Substitutions in a minibinder against ribosomal protein L9

The target is the chloroplastic 50S ribosomal protein L9 from Florideophyceae.

Target sequence: MKKNIPIIIKKTHAHLGNKGEIKVVSLGYASNYLIPNNIAEPANRVKIKQIAIFKQNENKKQIENQTIASRTKTYLDNIIKISIKKKSSQNQQIFGKISEKDIIEKIYMITGEKLQKRQVIIPEIKNTGIYNIKVKLAENLETLIKLQILPDCC

Starting binder sequence: SYMMMARRVLRAIKDPDSPYEDVPRLVIKLLRMVFDEMSAIKRKGDKSKRARRRLRELRRYKRMAMRLFALLRERWEQ

All structures and binding effects described here are computed predictions, and none has been measured.

Variant 1. The binder bearing Arg25 to Tyr and Ile28 to Leu is predicted to fall far short of the parent sequence, the best design so far and here the starting one. In the parent's second helix, Arg25 hydrogen-bonds to the backbone of target Met109, and Ile28 rests against target Tyr75, Ile110 and Thr111. The variant has no reliable docked structure, and either substitution could be responsible.

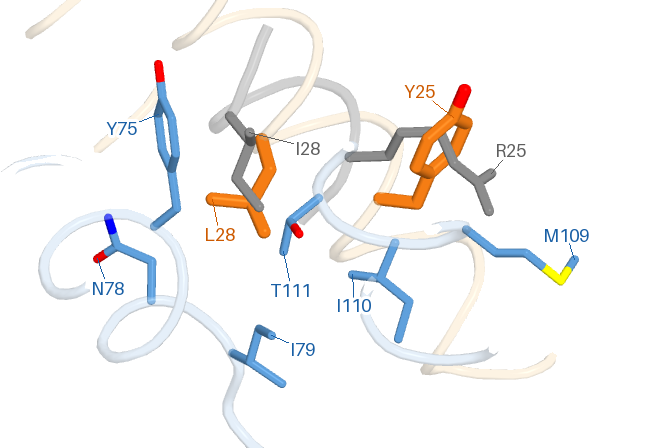
Arg25 to Tyr and Ile28 to Leu near target Tyr75, Met109, Ile110 and Thr111, with old side chains gray, new ones orange and target residues blue. The close-ups each come from a single predicted structure, whose polar contacts are dashed; the text counts only contacts that most of the models share.

Variant 2. Against the target, the Tyr20 to Ser variant is expected to perform worse than the parent sequence. Tyr20, in the second helix, lies against target Ile80 and Lys81 and hydrogen-bonds to the Lys81 backbone. Serine keeps a hydroxyl but makes no lasting contact, probably because it lacks the ring's reach and surface.

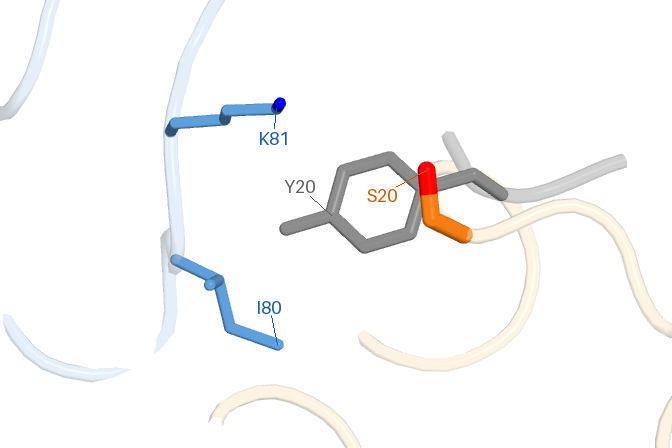
Tyr20 to Ser beside target Ile80 and Lys81.

Variant 3. The binder with Arg25 to Met and Phe35 to Tyr is predicted to bind less avidly than the parent sequence. Met25 trades the backbone hydrogen bond for packing against target Ile110. Phe35, in the second helix, touches target Arg71, Thr74 and Tyr75, whereas Tyr35 retains only Arg71. Binder Arg32 also loses its salt bridge to target Glu113. New packing elsewhere apparently fails to compensate, though neither substitution can be singled out.

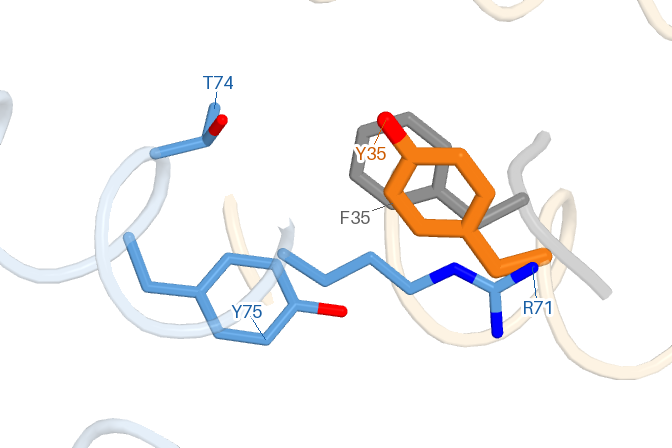
Phe35 to Tyr beside target Arg71, Thr74 and Tyr75.

Variant 4. Introducing Val9 to Ile increases the binder's predicted affinity, and this variant becomes the parent sequence. Neither side chain at this first-helix position holds a contact with the target. The extra carbon may improve packing within the binder, but the interface offers no explanation.

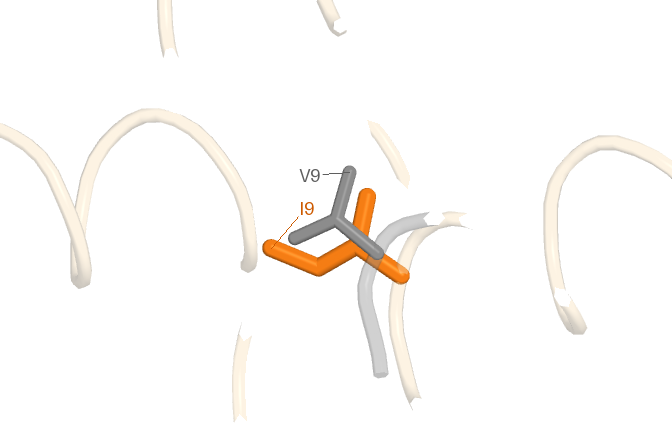
Val9 to Ile, with no target residue close enough to show.

Variant 5. The binder bearing Ile28 to Leu and Arg73 to Thr greatly underperforms the parent sequence in the prediction. Ile28 nestles among target Tyr75, Ile79, Ile110 and Thr111, while Arg73, in the third helix, only grazes target Asp77, Asn78 and Ile80. No dependable binding mode emerges. Leu28 also appears in variant 1, suggesting that side-chain branching matters here, although it is never tested alone.

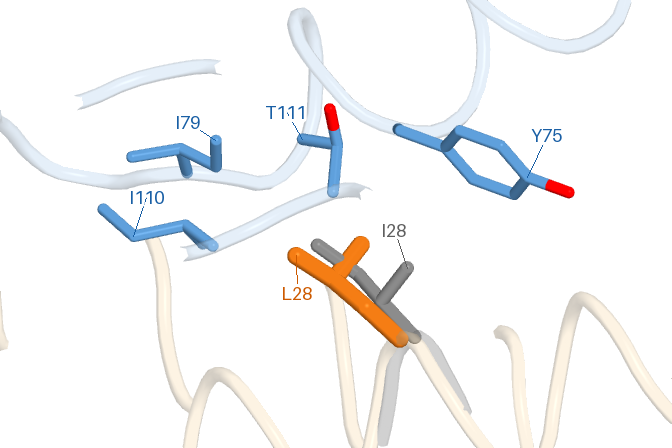
Ile28 to Leu, overlaid on the parent's pose, among target Tyr75, Ile79, Ile110 and Thr111.

Variant 6. The Phe69 to Glu variant is computed to perform far worse than the parent sequence. Both side chains, on the third helix, meet target Asn78, but glutamate puts a charge where an aromatic ring was. The binder gains some packing elsewhere but loses the Glu21 salt bridge to target Lys106, a Tyr20 hydrogen bond and the Leu31 contact with target Tyr75, suggesting that it sits differently.

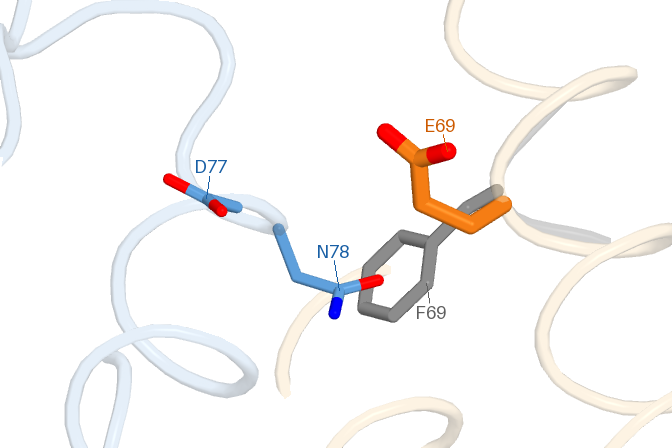
Phe69 to Glu beside target Asp77 and Asn78.

Variant 7. The binder with Leu31 to Trp is expected to bind much less avidly than the parent sequence. Leu31, in the second helix, leans on target Tyr75. With tryptophan the complex cannot be modelled convincingly, perhaps because the double ring is too bulky for that space.

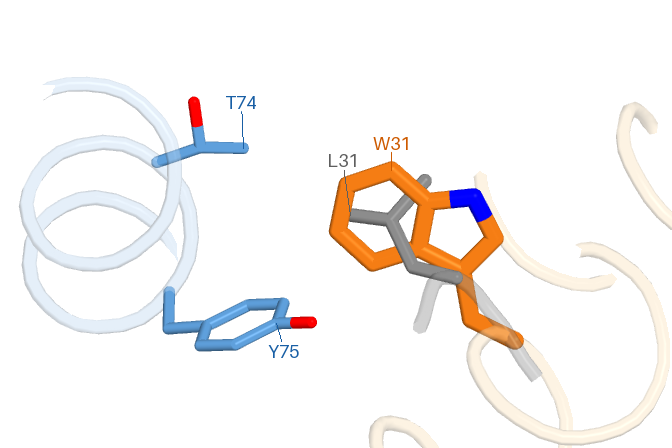
Leu31 to Trp beside target Thr74 and Tyr75.

Variant 8. Introducing Ile28 to His sharply decreases predicted affinity. Isoleucine fills the largely nonpolar patch around target Tyr75, Ile79, Ile110 and Thr111, and histidine yields no trustworthy placement on the target. A flat, polar ring probably matches this patch in neither shape nor chemistry.

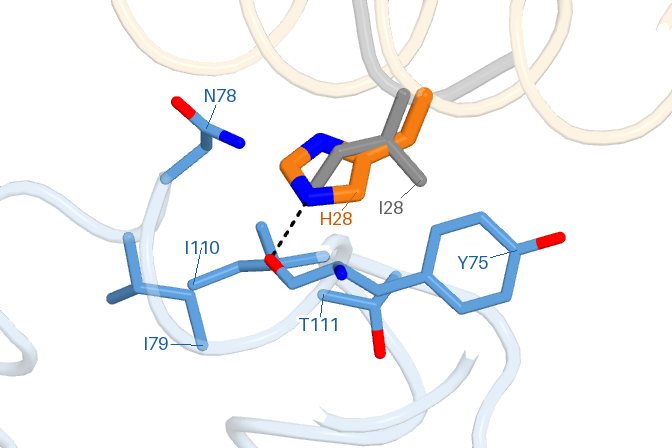
Ile28 to His among target Tyr75, Asn78, Ile79, Ile110 and Thr111.

Variant 9. The binder bearing Tyr20 to Trp and Asp36 to Glu is predicted to trail the parent sequence by a wide margin. Trp20 still touches target Lys81 but gives up the Ile80 packing and tyrosine's hydrogen bonds to both backbones. In the second helix, Glu36 fails to keep the salt bridge from Asp36 to target Arg71, despite having the same charge. Binder Glu21 loses its salt bridge too. Either substitution may have disturbed the polar pairings.

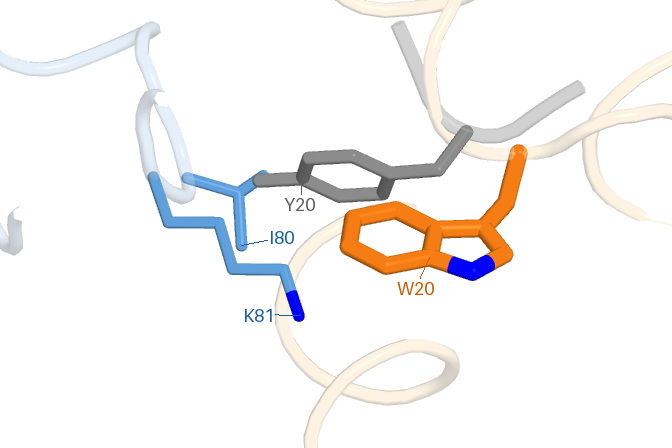
Tyr20 to Trp beside target Ile80 and Lys81, with the old binder overlaid on the new pose.

Variant 10. Against the target, the Pro19 to Glu variant is expected to perform better than the parent sequence, and replaces it, carrying Ile9 forward. This loop position makes no stable target contact before or after, though binder Leu72 takes over from Trp76 against target Ile80. Removing proline may relax the backbone next to Tyr20, but the contacts do not establish a cause.

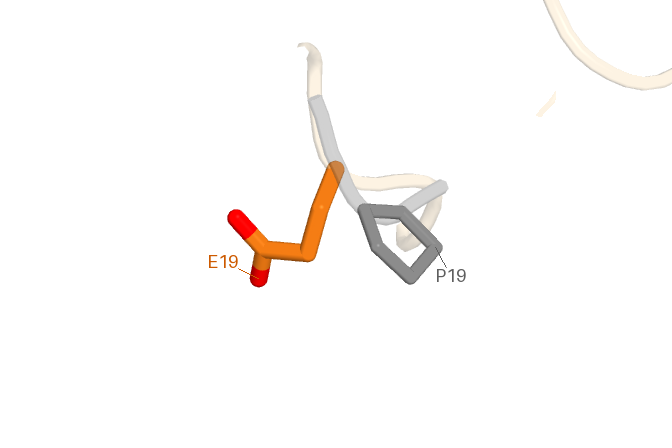
Pro19 to Glu, with no target residue close enough to show.

Variant 11. The binder with Arg25 to Tyr and Phe69 to Gly is predicted to bind far less avidly than the parent sequence. Tyr25 rests on target Ile110, as Arg25 does in this parent, while Gly69 only brushes target Asn78. Despite new packing elsewhere, binder Tyr20 loses both hydrogen bonds and Asp36 its salt bridge. Glycine removes the ring and tends to weaken helices, but Tyr25 may share the responsibility.

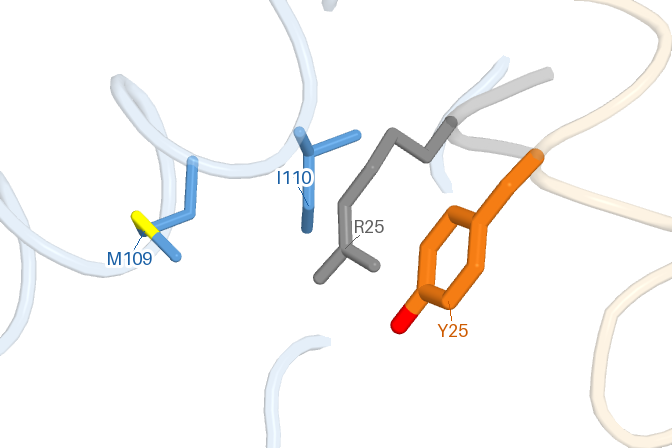
Arg25 to Tyr beside target Met109 and Ile110.

Variant 12. Introducing Arg75 to Lys into the binder greatly decreases its computed affinity. This third-helix position keeps its positive charge and has no persistent target contact in either form, so the contacts leave the drop unexplained.

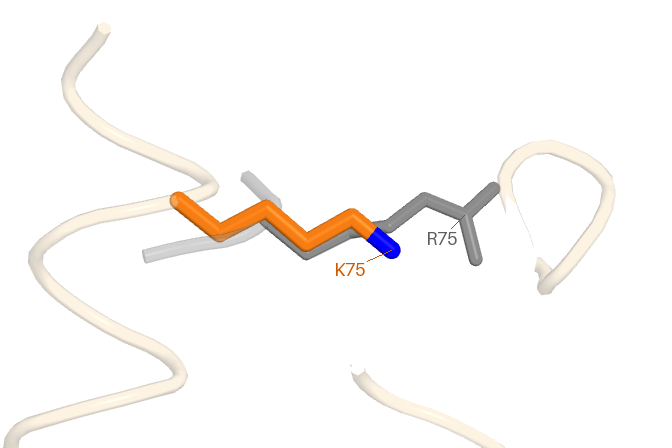
Binder Arg75 to Lys, with no target residue close enough to show.

Variant 13. The binder bearing Phe69 to Met is predicted to underperform the parent sequence badly. Methionine keeps the contact with target Asn78 and adds Ile80, while binder Arg73 shifts its hydrogen bond from target Asn78 to the Asp77 backbone. Touching more of the target does not help here, and a flexible chain may be a poor stand-in for a rigid ring.

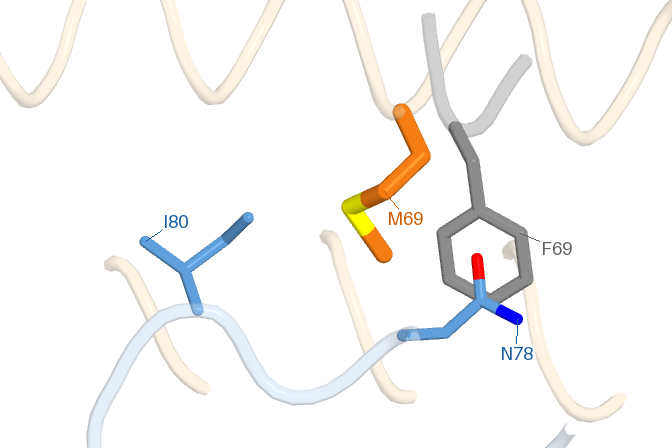
Phe69 to Met beside target Asn78 and Ile80.

Variant 14. The Asp15 to Asn variant is expected to perform about on par with the parent sequence, which is retained. Neither residue at this loop position steadily engages the target, so the negative charge appears dispensable.

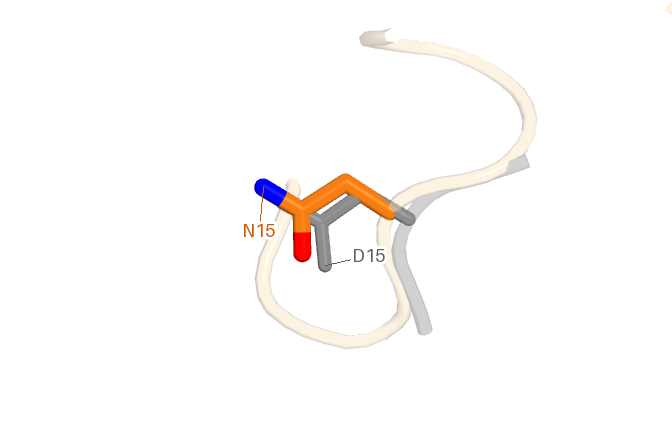
Asp15 to Asn, with no target residue close enough to show.

Variant 15. The binder with Arg32 to Ile is predicted to bind much less avidly than the parent sequence. From the second helix, Arg32 hydrogen-bonds to the backbone of target Thr111, lies against Gly112 and forms a salt bridge with Glu113. Isoleucine can make neither polar interaction, which may be why the variant finds no well-defined position on the target.

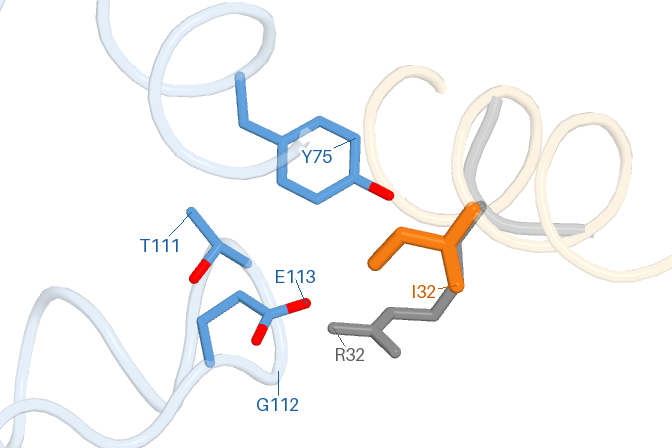
Arg32 to Ile, overlaid on the parent's pose, near target Tyr75, Thr111, Gly112 and Glu113.

Variant 16. Introducing Leu31 to Lys and Arg73 to Gly steeply lowers modelled affinity. In the parent, Leu31 contacts target Tyr75, and Arg73 hydrogen-bonds to target Asn78 and rests on Ile80. The variant's docking is too uncertain to interpret. A charge at a nonpolar contact and a glycine in a helix are both plausible causes.

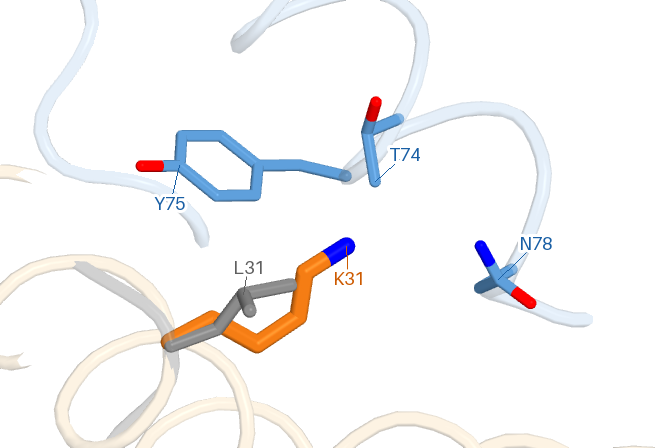
Leu31 to Lys, overlaid on the parent's pose, near target Thr74, Tyr75 and Asn78.

Variant 17. The binder bearing Phe69 to Leu falls far below the parent sequence in the prediction. Leucine still reaches target Asn78, but binder Tyr20 loses its hydrogen bond to the target Ile80 backbone, and binder Leu72 no longer touches Ile80. Together with the glutamate and methionine results, this suggests that the ring helps position its neighbors and that hydrophobicity alone is insufficient.

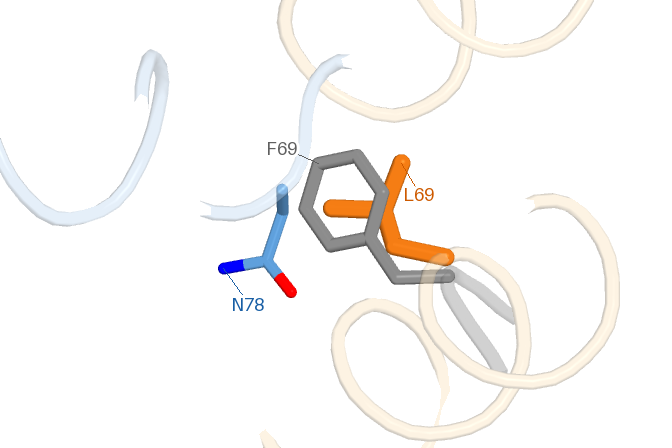
Phe69 to Leu beside target Asn78.

Variant 18. Against the target, the variant with Pro24 to Ile and Arg52 to Gln is expected to perform better, and it becomes the parent sequence. In the second helix, Pro24 only skims target Ile79, and Ile24 lightly touches Asn78 and Ile110 as well. Position 52, in the third helix, remains out of contact. Binder Ile28 gains packing against target Ile79, while the Tyr20 hydrogen bond to Lys81 and the Leu72 contact with Ile80 disappear. Replacing proline may steady the helix, but the two substitutions are not tested separately.

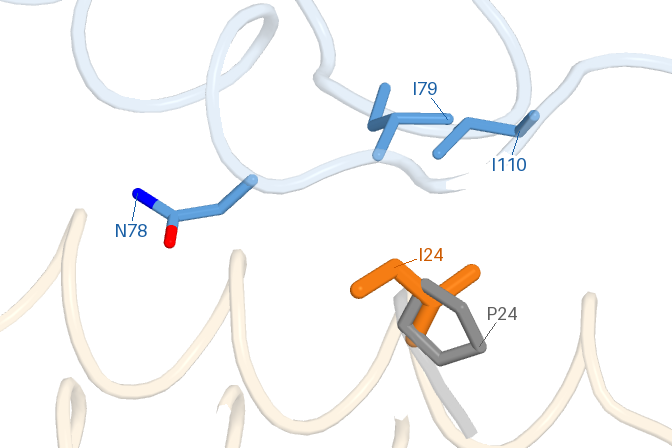
Pro24 to Ile near target Asn78, Ile79 and Ile110.

Variant 19. The binder with Arg32 to Leu is predicted to bind less avidly than the parent sequence. Leucine keeps the packing against target Tyr75 and removes a positive charge near target Arg71, but gives up Thr111, Gly112 and Glu113. Binder Phe35 and Ser39 gain hydrogen bonds to Arg71, while Lys42 brings a like charge close and Asp36 loses its salt bridge. As with isoleucine, a nonpolar side chain seems unable to replace arginine's polar interactions.

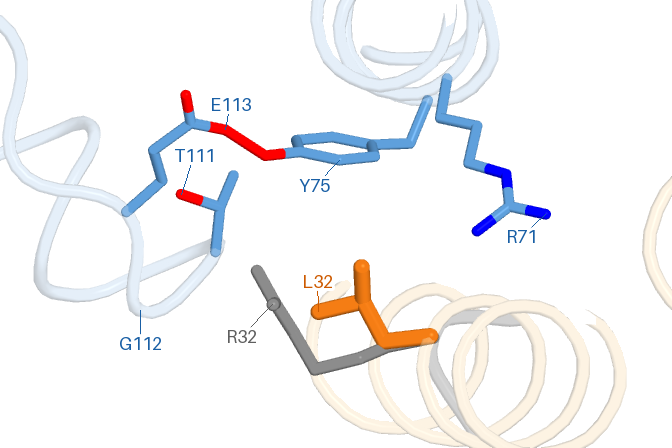
Arg32 to Leu near target Arg71, Tyr75, Thr111, Gly112 and Glu113.

The best design overall is variant 18, which carries Val9 to Ile, Pro19 to Glu, Pro24 to Ile and Arg52 to Gln. It is predicted to perform far better than the starting binder, with a confidently modelled interface.

Final binder sequence: SYMMMARRILRAIKDPDSEYEDVIRLVIKLLRMVFDEMSAIKRKGDKSKRAQRRLRELRRYKRMAMRLFALLRERWEQ

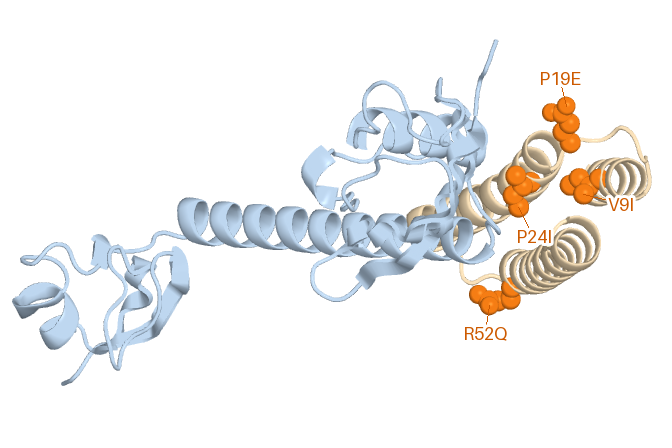
The final complex, with the target pale blue, the binder pale orange and side chains that differ from the start as orange spheres.

The predictions favor a closely fitted nonpolar center, with binder Ile28 against target Tyr75, Ile79 and Thr111, Leu31 on Tyr75, and Phe35 across Arg71, Thr74 and Tyr75. Beside it, they favor tyrosine at binder position 20, which both packs and hydrogen-bonds at target Ile80, and phenylalanine at 69, against target Asn78. Arginine is preferred at 32, reaching the target's Thr111 backbone and Glu113. The best design also keeps salt bridges from binder Glu21 and Asp36 to target Lys106 and Arg71, and a hydrogen bond from binder Arg73 to target Asn78.

The predictions argue against a polar ring at binder position 28, extra bulk at 31, a nonpolar residue at 32, and loss of the ring at 20 or 69. The gains come from substitutions at the edge of the interface or away from it, including the replacement of two prolines. Even there, a change as mild as binder Arg75 to Lys can be costly.